Interviewer: A phenylalanine sits in a loop of our target, a CREG-like beta-barrel domain-containing protein from Hyphomicrobiales, with a nanobody modelled against it.

The target sequence is: MGEENASDKAGGPDHAQLARAVLAGARAGTLATLLPDGAPFASLVTVGFDEEGAPLLLLSKLAVHTQNVERDSRASLLLVEPSAQPDRLAESRLSLVGRLVPAAHQEPARERFLASHPEAAGYARFGDFRIFRFQTAHGHLVAGFGRIATIPAERLHLPLPA

The starting nanobody is: QVQLQESGGGLVQAGGSLRLSCAKSGRTSGLYSMGWFRQAPGKEREFVAAIRASDGSTNYADSVKGRFTILRDKGMNTAYLQMNSLEPEDTAVYYCAAFPIDGEIDEPKLFWGQGTQVTVSS

Structure prediction before any mutation:
């Protein structure tokens, strides 16, 4: 049984709510994966979400990042709220840390992904594309005004009732 | 910049046939899958057919399977949609789309044509 720090115990609603807002607005992100020699590899990906709020990615088996996660599923996904301001440090950003694995149920996941990215319908069902699901261990939030927190996965996946 | 131009639309009676063409021009290095979408008045744009650049495999919407065939010239910048046994519900603006699918592009960028009208009269 791990103990929560004071902000986590108080339900740091600003931090968890900000993290979920980044998730709700994200349509793309930067995926970090591991090359065969362990070096990090970064790539841009289109991001959807399942009903639990976990990221869904539609990935081709021909892509480097897909080959990486099939070898070693450890991954990170950076989501950034876009800003018109020139100071990018004012943008809220969320780094998800965890594993990227094939979704257990491909067809429902594909339908969910296509609901938010209908432009992918032309290639989503080609045999080299599969839906991958991000299994989040935790998120690292950096937002304005010094708001920095590590958010456990259970506070990232579902919005709480008002 | 990739540009797509559709042609071959028009008016046809139910049961008839049309062939649509889509010419891709501009910077075209890399592999591009091509496909067709359509939008009927008051409806959302829907997928019709696509052909994969790397192996020529095809995918069709259920509503057009057996009636429509997507084709592509060898290594060329033209895709075709052969539309047979046309029905009034096939009436729509048909849009060509191109998607790069090589290993460098994991977030496919879609390029769209301007559309060509197909009208099927009863």
């Amino acid at each position: 049984m791990g103990e929560e720090n004071a902000s986590d115990k108080a339900g740091g609603p600003d931090h968890a709510q900000l993290a979920r807002a980044v998730l709700a607005g994200a349509r793309a992100g930067t995926l970090a994966t591991l090359l065969p020699d362990g070096a990090p590899f970064a790539s841009l990906v289109t991001v959807g979400f399942d009903e639990e709020g976990a990221p869904l990615l539609l990935l081709s088996k021909l892509a480097v990042h897909t080959q990486n996660v099939e070898r070693d599923s450890r991954a990170s996904l950076l989501l950034v709220e876009p800003s018109a301001q020139p100071d990018r440090l004012a943008e809220s950003r969320l780094s998800l840390v965890g594993r990227l694995v094939p979704a257990a149920h491909q067809e429902p996941a594909r339908e969910r992904f296509l609901a938010s990215h209908p432009e992918a319908a032309g290639y989503a069902r080609f045999g080299d594309f599969r839906i991958f699901r991000f299994q989040t261990a935790h998120g690292h939030l950096v937002a304005g005004f010094g708001r920095i927190a590590t958010i456990p996965a259970e506070r990232l996946h579902l919005p709480l009732p008002a | 910049q990739v540009q797509l131009q559709e042609s071959g639309g028009g008016l046809v009676q139910a049961g008839g046939s049309l062939r649509l063409s889509c010419a891709k021009s501009g910077r075209t290095s890399g592999l591009y899958s091509m496909g067709w979408f359509r939008q009927a008045p008051g409806k959302e744009r829907e997928f019709v057919a696509a052909i994969r650049a790397s192996d020529g495999s095809t995918n069709y919407a259920d509503s057009v399977k057996g009636r429509f065939t997507i084709l592509r010239d060898k290594g060329m910048n033209t895709a075709y949609l052969q539309m047979n046994s046309l029905e009034p519900e096939d009436t729509a603006v048909y849009y060509c789309a191109a998607f790069p699918i090589d290993g460098e592009i994991d977030e496919p960028k879609l390029f769209w044509g301007q559309g060509t009208q197909v009208t099927v009269s009863s």

How do they meet?

Designer: That residue is target F126, numbering each chain sequentially rather than by an antibody scheme. The binder's R52 and N59, in CDR2, lie against it, while CDR3 reaches target E119, G122 and Y123 and the strand residue L44. Every structure here is predicted, and each change in binding is a computer model's judgment of those structures, not a measurement.

Interviewer: What happens with S33L, A50D and E107D?

Designer: Binder S33, in CDR1, has no stable contact, A50 rests on target G122, and E107 on target L44. The variant is predicted to bind worse. It has no reliable pose, so I can only suggest that aspartate's charge is unwelcome so close to the target helix.

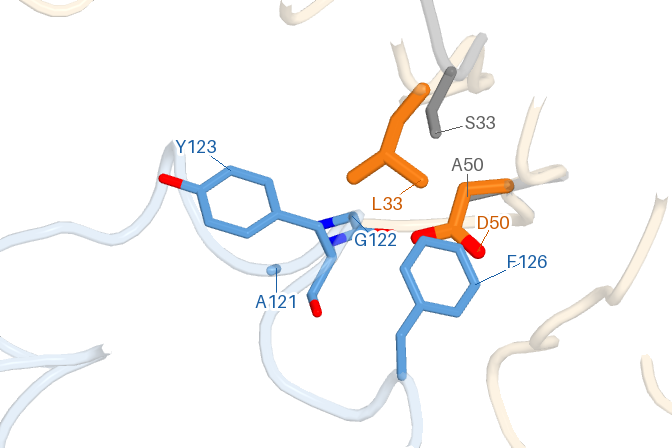
A50D and S33L are overlaid on the earlier pose near target G122 and F126, with old side chains gray, new ones orange and target residues blue. These views use one predicted model apiece and draw its polar contacts as dashes; a bond that most other predictions lack is treated as absent in the text.

Interviewer: And S33K, F99G and L110V?

Designer: S33 is free, while in CDR3, F99 covers target G122 and Y123 and L110 meets target E119. This too is predicted to bind worse. Its placement is uncertain, though removing the F99 ring plausibly leaves a hollow.

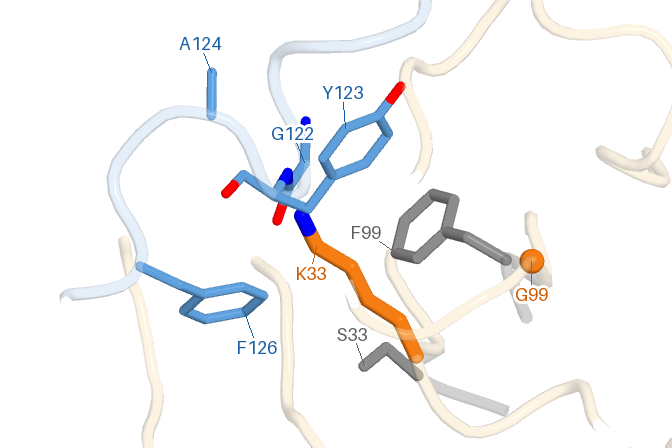
F99G and S33K are superimposed on the earlier pose beside target G122 and Y123.

Interviewer: What about A50M, R52Y and L110D?

Designer: A50 touches target G122, L110 touches target E119, and R52 lies on target F126 while forming a salt bridge with D128. The variant is predicted to bind worse, so the starting sequence stays. No dependable pose emerges; tyrosine cannot make that salt bridge, which may be part of the cost.

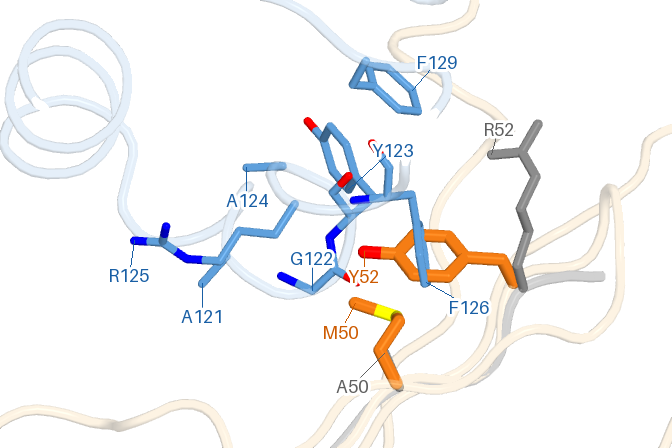
R52Y and A50M are overlaid on the earlier pose near target G122 and F126.

Interviewer: How do R52K, S57E and I101F fare?

Designer: R52 holds target F126 and D128, S57 in CDR2 grazes F126, and I101 in CDR3 has no regular partner. This variant is predicted to bind far better and becomes the working design. K52 keeps both contacts, E57 lies on target F126 and hydrogen-bonds to the G127 backbone, and F101 reaches target F129. Binder N59 also gains target R125, and E107 bonds to the backbone of target T46. A fuller grip on the loop probably helps, but no single replacement can take the credit.

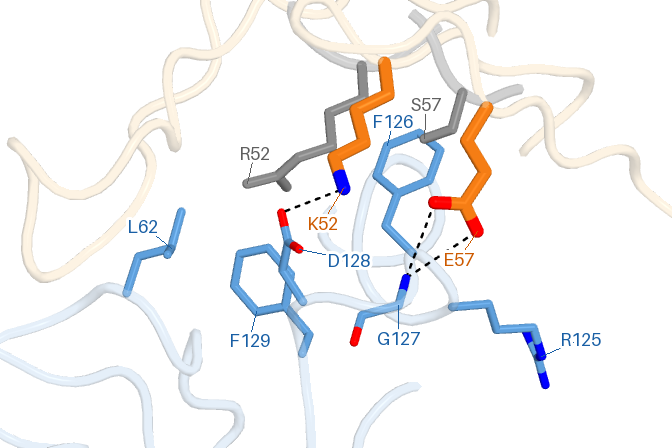
R52K and S57E appear beside target F126, G127 and D128.

Interviewer: What does E57D do alone?

Designer: E57 spans target F126 and the G127 backbone. With aspartate, the nanobody is predicted to bind worse. D57 retains the ring contact but loses the hydrogen bond. The charge is the same and the side chain one carbon shorter, so reach seems to matter.

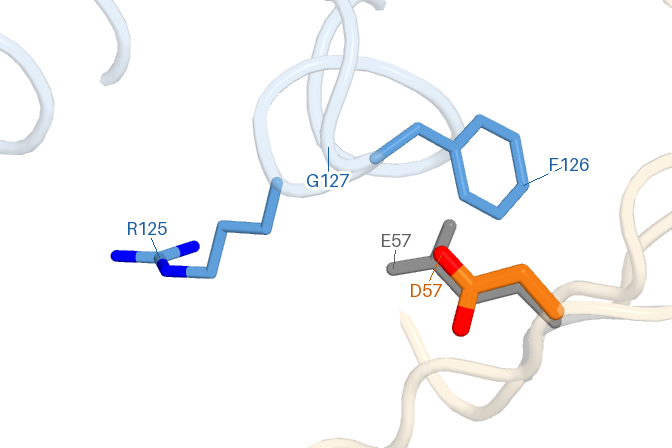
E57D is shown with target R125, F126 and G127.

Interviewer: And I105S, D106G and L110I, all in CDR3?

Designer: I105 has no lasting contact, D106 leans on target S43 and H65, and L110 on target E119. The combination is predicted to bind better, and all three are carried forward. S105 brushes target L44 and H65, G106 brushes L44, and I110 keeps target E119. Such light contacts hardly explain the gain; perhaps smaller residues let the loop settle against the strand.

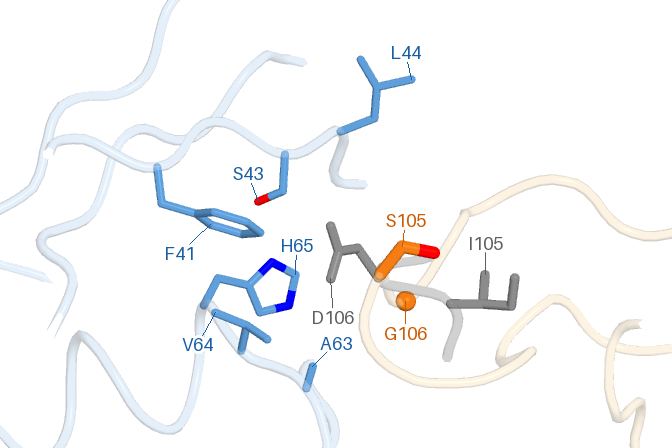
D106G and I105S are shown near target S43, L44 and H65.

Interviewer: What comes of S33R, K52F and N59E?

Designer: S33 skims target F126, K52 engages target F126 and D128, and N59 lies along target R125 and F126. This variant is predicted to bind far worse, with no trustworthy pose. Losing the positive partner for target D128 is one possible cause, and crowding by arginine another.

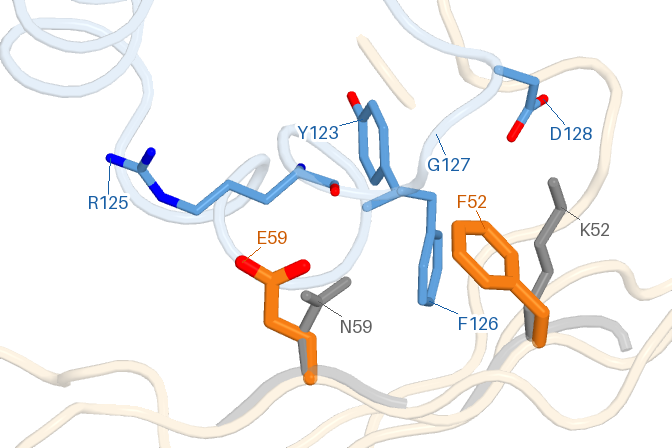
N59E and K52F are placed on the earlier pose near target R125, F126 and D128.

Interviewer: Suppose S33R comes with A50Y and F101D?

Designer: S33 lightly touches target F126, A50 sits on target G122, and F101 meets target F129. The result is predicted to bind far worse and cannot be placed reliably. Glycine lets a partner approach the helix closely, so tyrosine at binder position 50 may simply lack room.

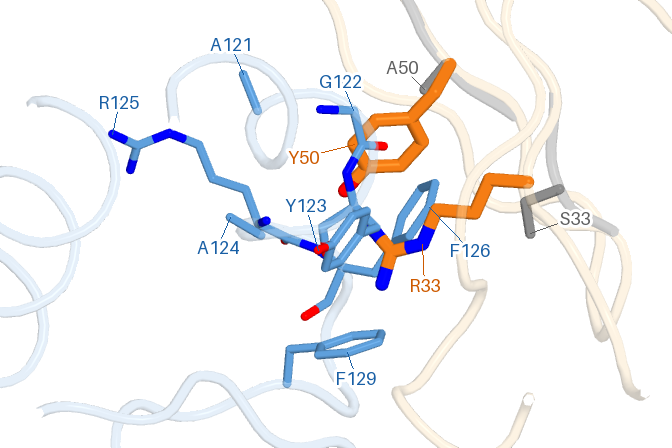
A50Y and S33R are overlaid on the earlier pose beside target G122, Y123 and F126.

Interviewer: What about E57I, F101R and E104Q?

Designer: E57 contacts target F126 and G127, F101 contacts target F129, and E104 just reaches target A63 and V64. The variant is predicted to bind far worse. Only glancing contacts remain at these positions: I57 with target F126, R101 with target F129, and Q104 with target A63 and H65. Loosening two holds on the same stretch probably explains it.

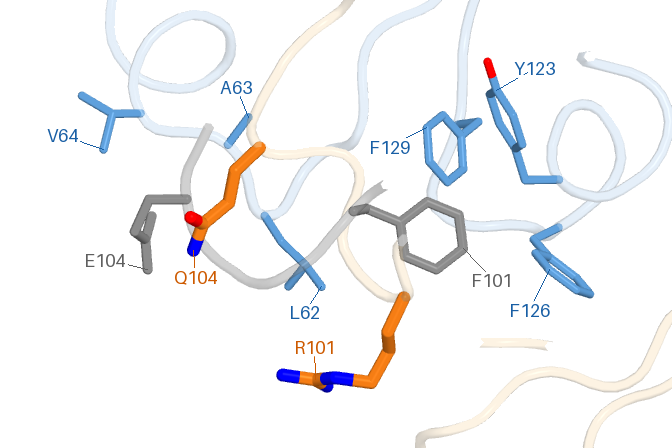
E104Q and F101R appear with target A63, V64 and F129.

Interviewer: And E57G by itself?

Designer: It removes the side chain lying on target F126 and bonding to G127. That nanobody is predicted to bind far worse. Glycine scarcely reaches the ring and the pose shifts, suggesting that glutamate helps position the binder on this loop.

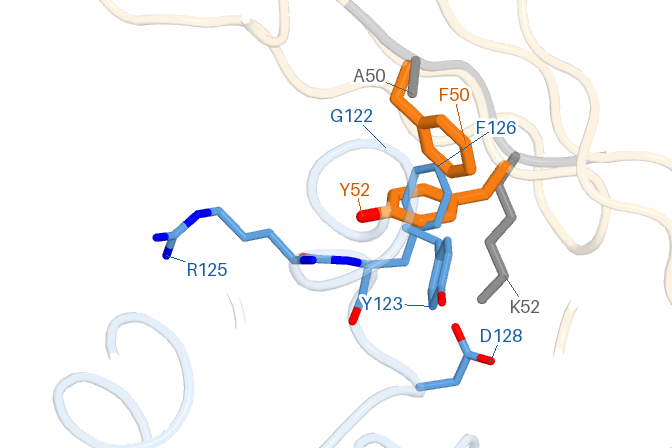
K52Y and A50F are overlaid on the earlier pose near target G122, F126 and D128.

Interviewer: Separately, how does the variant just before E57G fare, with A50F, K52Y and E104M?

Designer: A50 rests on target G122, K52 holds target F126 and D128, and E104 grazes target A63 and V64. It is predicted to bind far worse, without a convincing pose. Crowding and a lost salt bridge are plausible causes. Neither it nor E57G is kept.

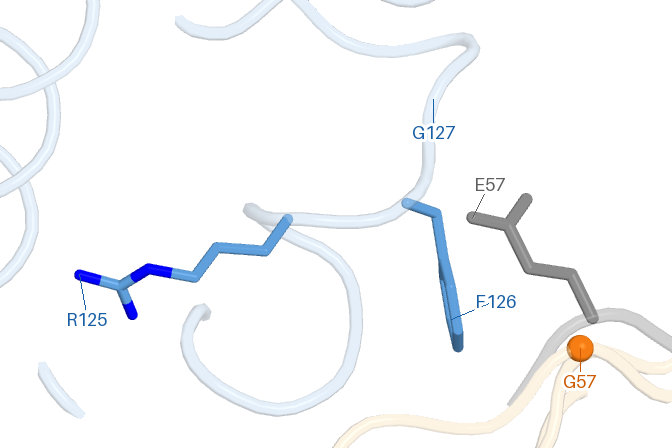
E57G is shown beside target R125, F126 and G127.

Interviewer: What does N59R do?

Designer: N59 lies against target R125 and F126. With arginine there, the design is predicted to bind worse. R59 keeps both contacts and adds a hydrogen bond to the R125 backbone, while binder E107 gains target L44. The contacts don't explain the loss, though two neighboring arginines might repel.

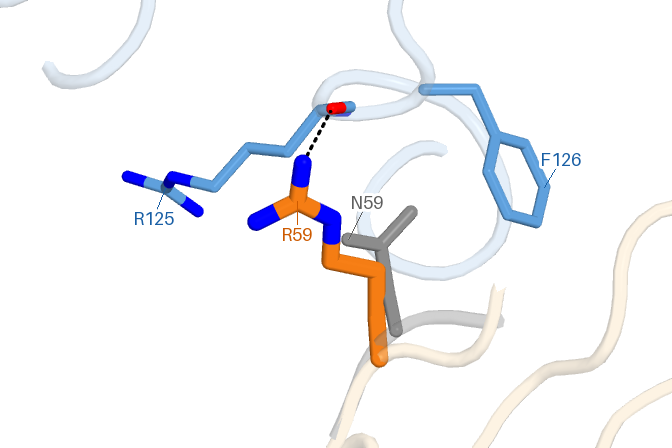
N59R appears next to target R125 and F126.

Interviewer: And P100Y?

Designer: P100, in CDR3, has no consistent contact with the target. The variant is predicted to bind better and becomes the working design. Y100 has no consistent contact either, but binder Y32 now lies against target Y123 and F126 and hydrogen-bonds to D128. Meanwhile binder F47 leaves target G122, and E57 loses its bond to target G127, so that bond appears dispensable here. The effect looks indirect: replacing proline may let the neighboring loops rearrange.

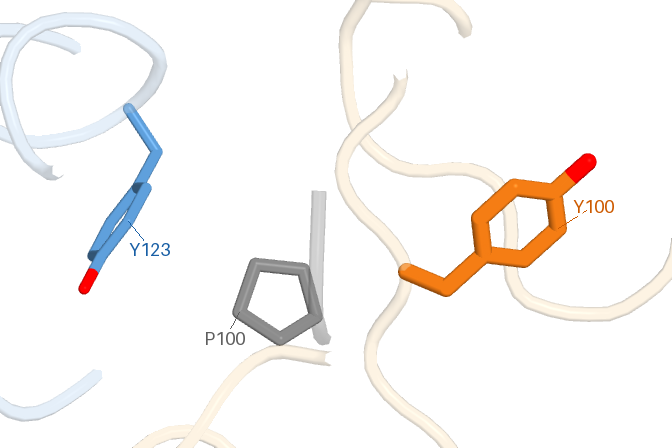
P100Y is shown with target Y123.

Interviewer: What if F101I restores the original residue?

Designer: F101 now touches target Y123 and F129. The variant is predicted to bind about as well, and F101 stays. I101 still meets target F129, as binder P108 now does, while binder F99 loses target E119 and S105 loses target S60 and F129. Apparently a hydrophobic side chain suffices here without a ring.

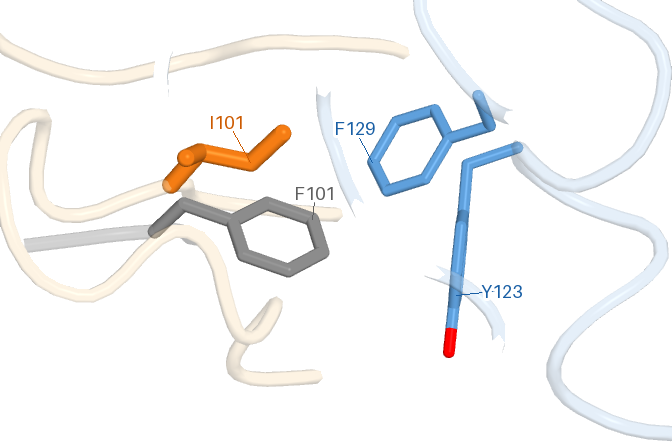
F101I appears beside target Y123 and F129.

Interviewer: How about S33Q, E104N and S105E?

Designer: S33 now hydrogen-bonds to the backbone of target G122, E104 brushes target S43, and S105 nestles against target S60 and F129. This set is predicted to bind worse. Q33 touches target G122 and Y123 without the bond, while N104 and E105 only skim target F41 and H65, respectively. Among other shifts, binder N59, F99 and F101 lose target R125, G122 and Y123 in turn. The small serines may fit where longer residues disturb their neighbors.

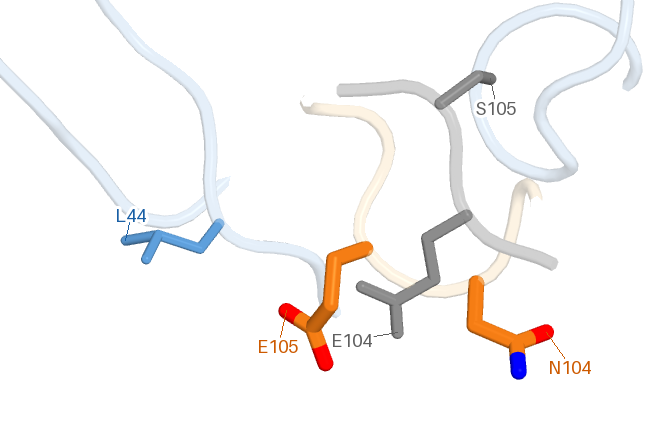
S105E and E104N are shown near target L44, with the old binder laid onto the new pose.

Interviewer: And S33T, F101R and E107H?

Designer: S33 bonds to target G122, F101 contacts target Y123 and F129, and E107 lies along target L44 and V45, bonding to both backbone and side chain of T46. The variant is predicted to bind worse. T33 keeps its bond and adds target F126, and R101 trades the aromatic contacts for a salt bridge with target D128. H107 retains only the side-chain bond to T46. Binder G106 loses its backbone pairing with T46, and S105 loses target S60 and F129. The new salt bridge probably cannot repay those losses.

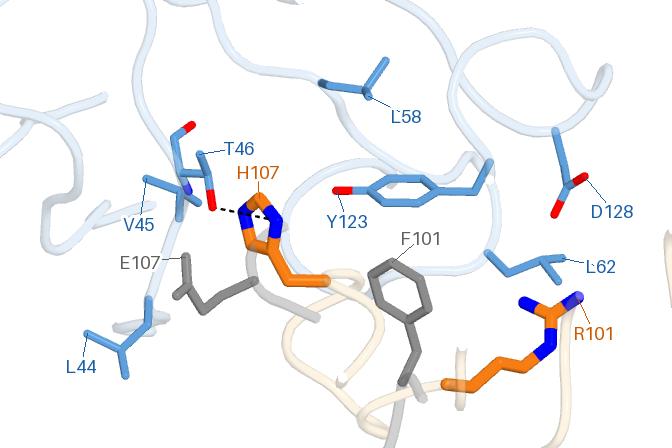
E107H and F101R appear with target L44, T46, Y123 and D128.

Interviewer: Which design comes out best overall?

Designer: The one carrying R52K, S57E, P100Y, I101F, I105S, D106G and L110I. It is predicted to bind far better than the start, with a confidently modelled interface.

Its sequence is: QVQLQESGGGLVQAGGSLRLSCAKSGRTSGLYSMGWFRQAPGKEREFVAAIKASDGETNYADSVKGRFTILRDKGMNTAYLQMNSLEPEDTAVYYCAAFYFDGESGEPKIFWGQGTQVTVSS

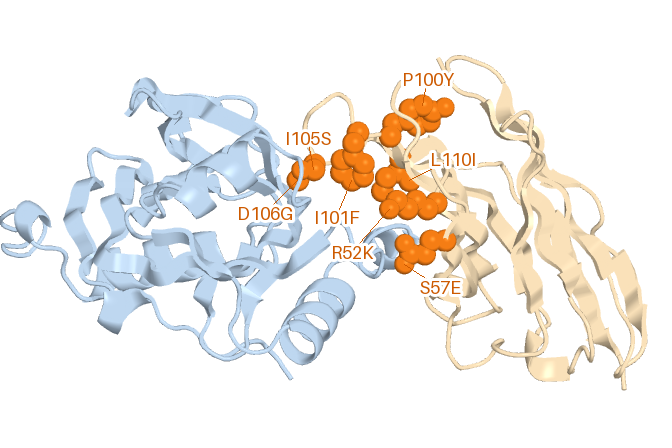
The whole final complex shows the target in pale blue and the binder in pale orange, with side chains that differ from the start as orange spheres.

Interviewer: So what does this target want from a binder?

Designer: The predictions favor surrounding target F126 with binder Y32, K52, E57 and N59, with a positive charge at 52 for target D128 and glutamate's length at 57. They favor small residues at binder 33 and 50 against target G122, and hydrophobic ones at 99 and 101 over target Y123 and F129. Small S105 and G106 accompany E107 as CDR3 hydrogen-bonds to the strand at target T46, and tyrosine is preferred to proline at binder 100.

They disfavor shortening binder 57 or putting arginine at 59. Bulk at 33 or 50, an aromatic at 52 and a charge at 101 also look worth avoiding, although those lessons come only from combined replacements.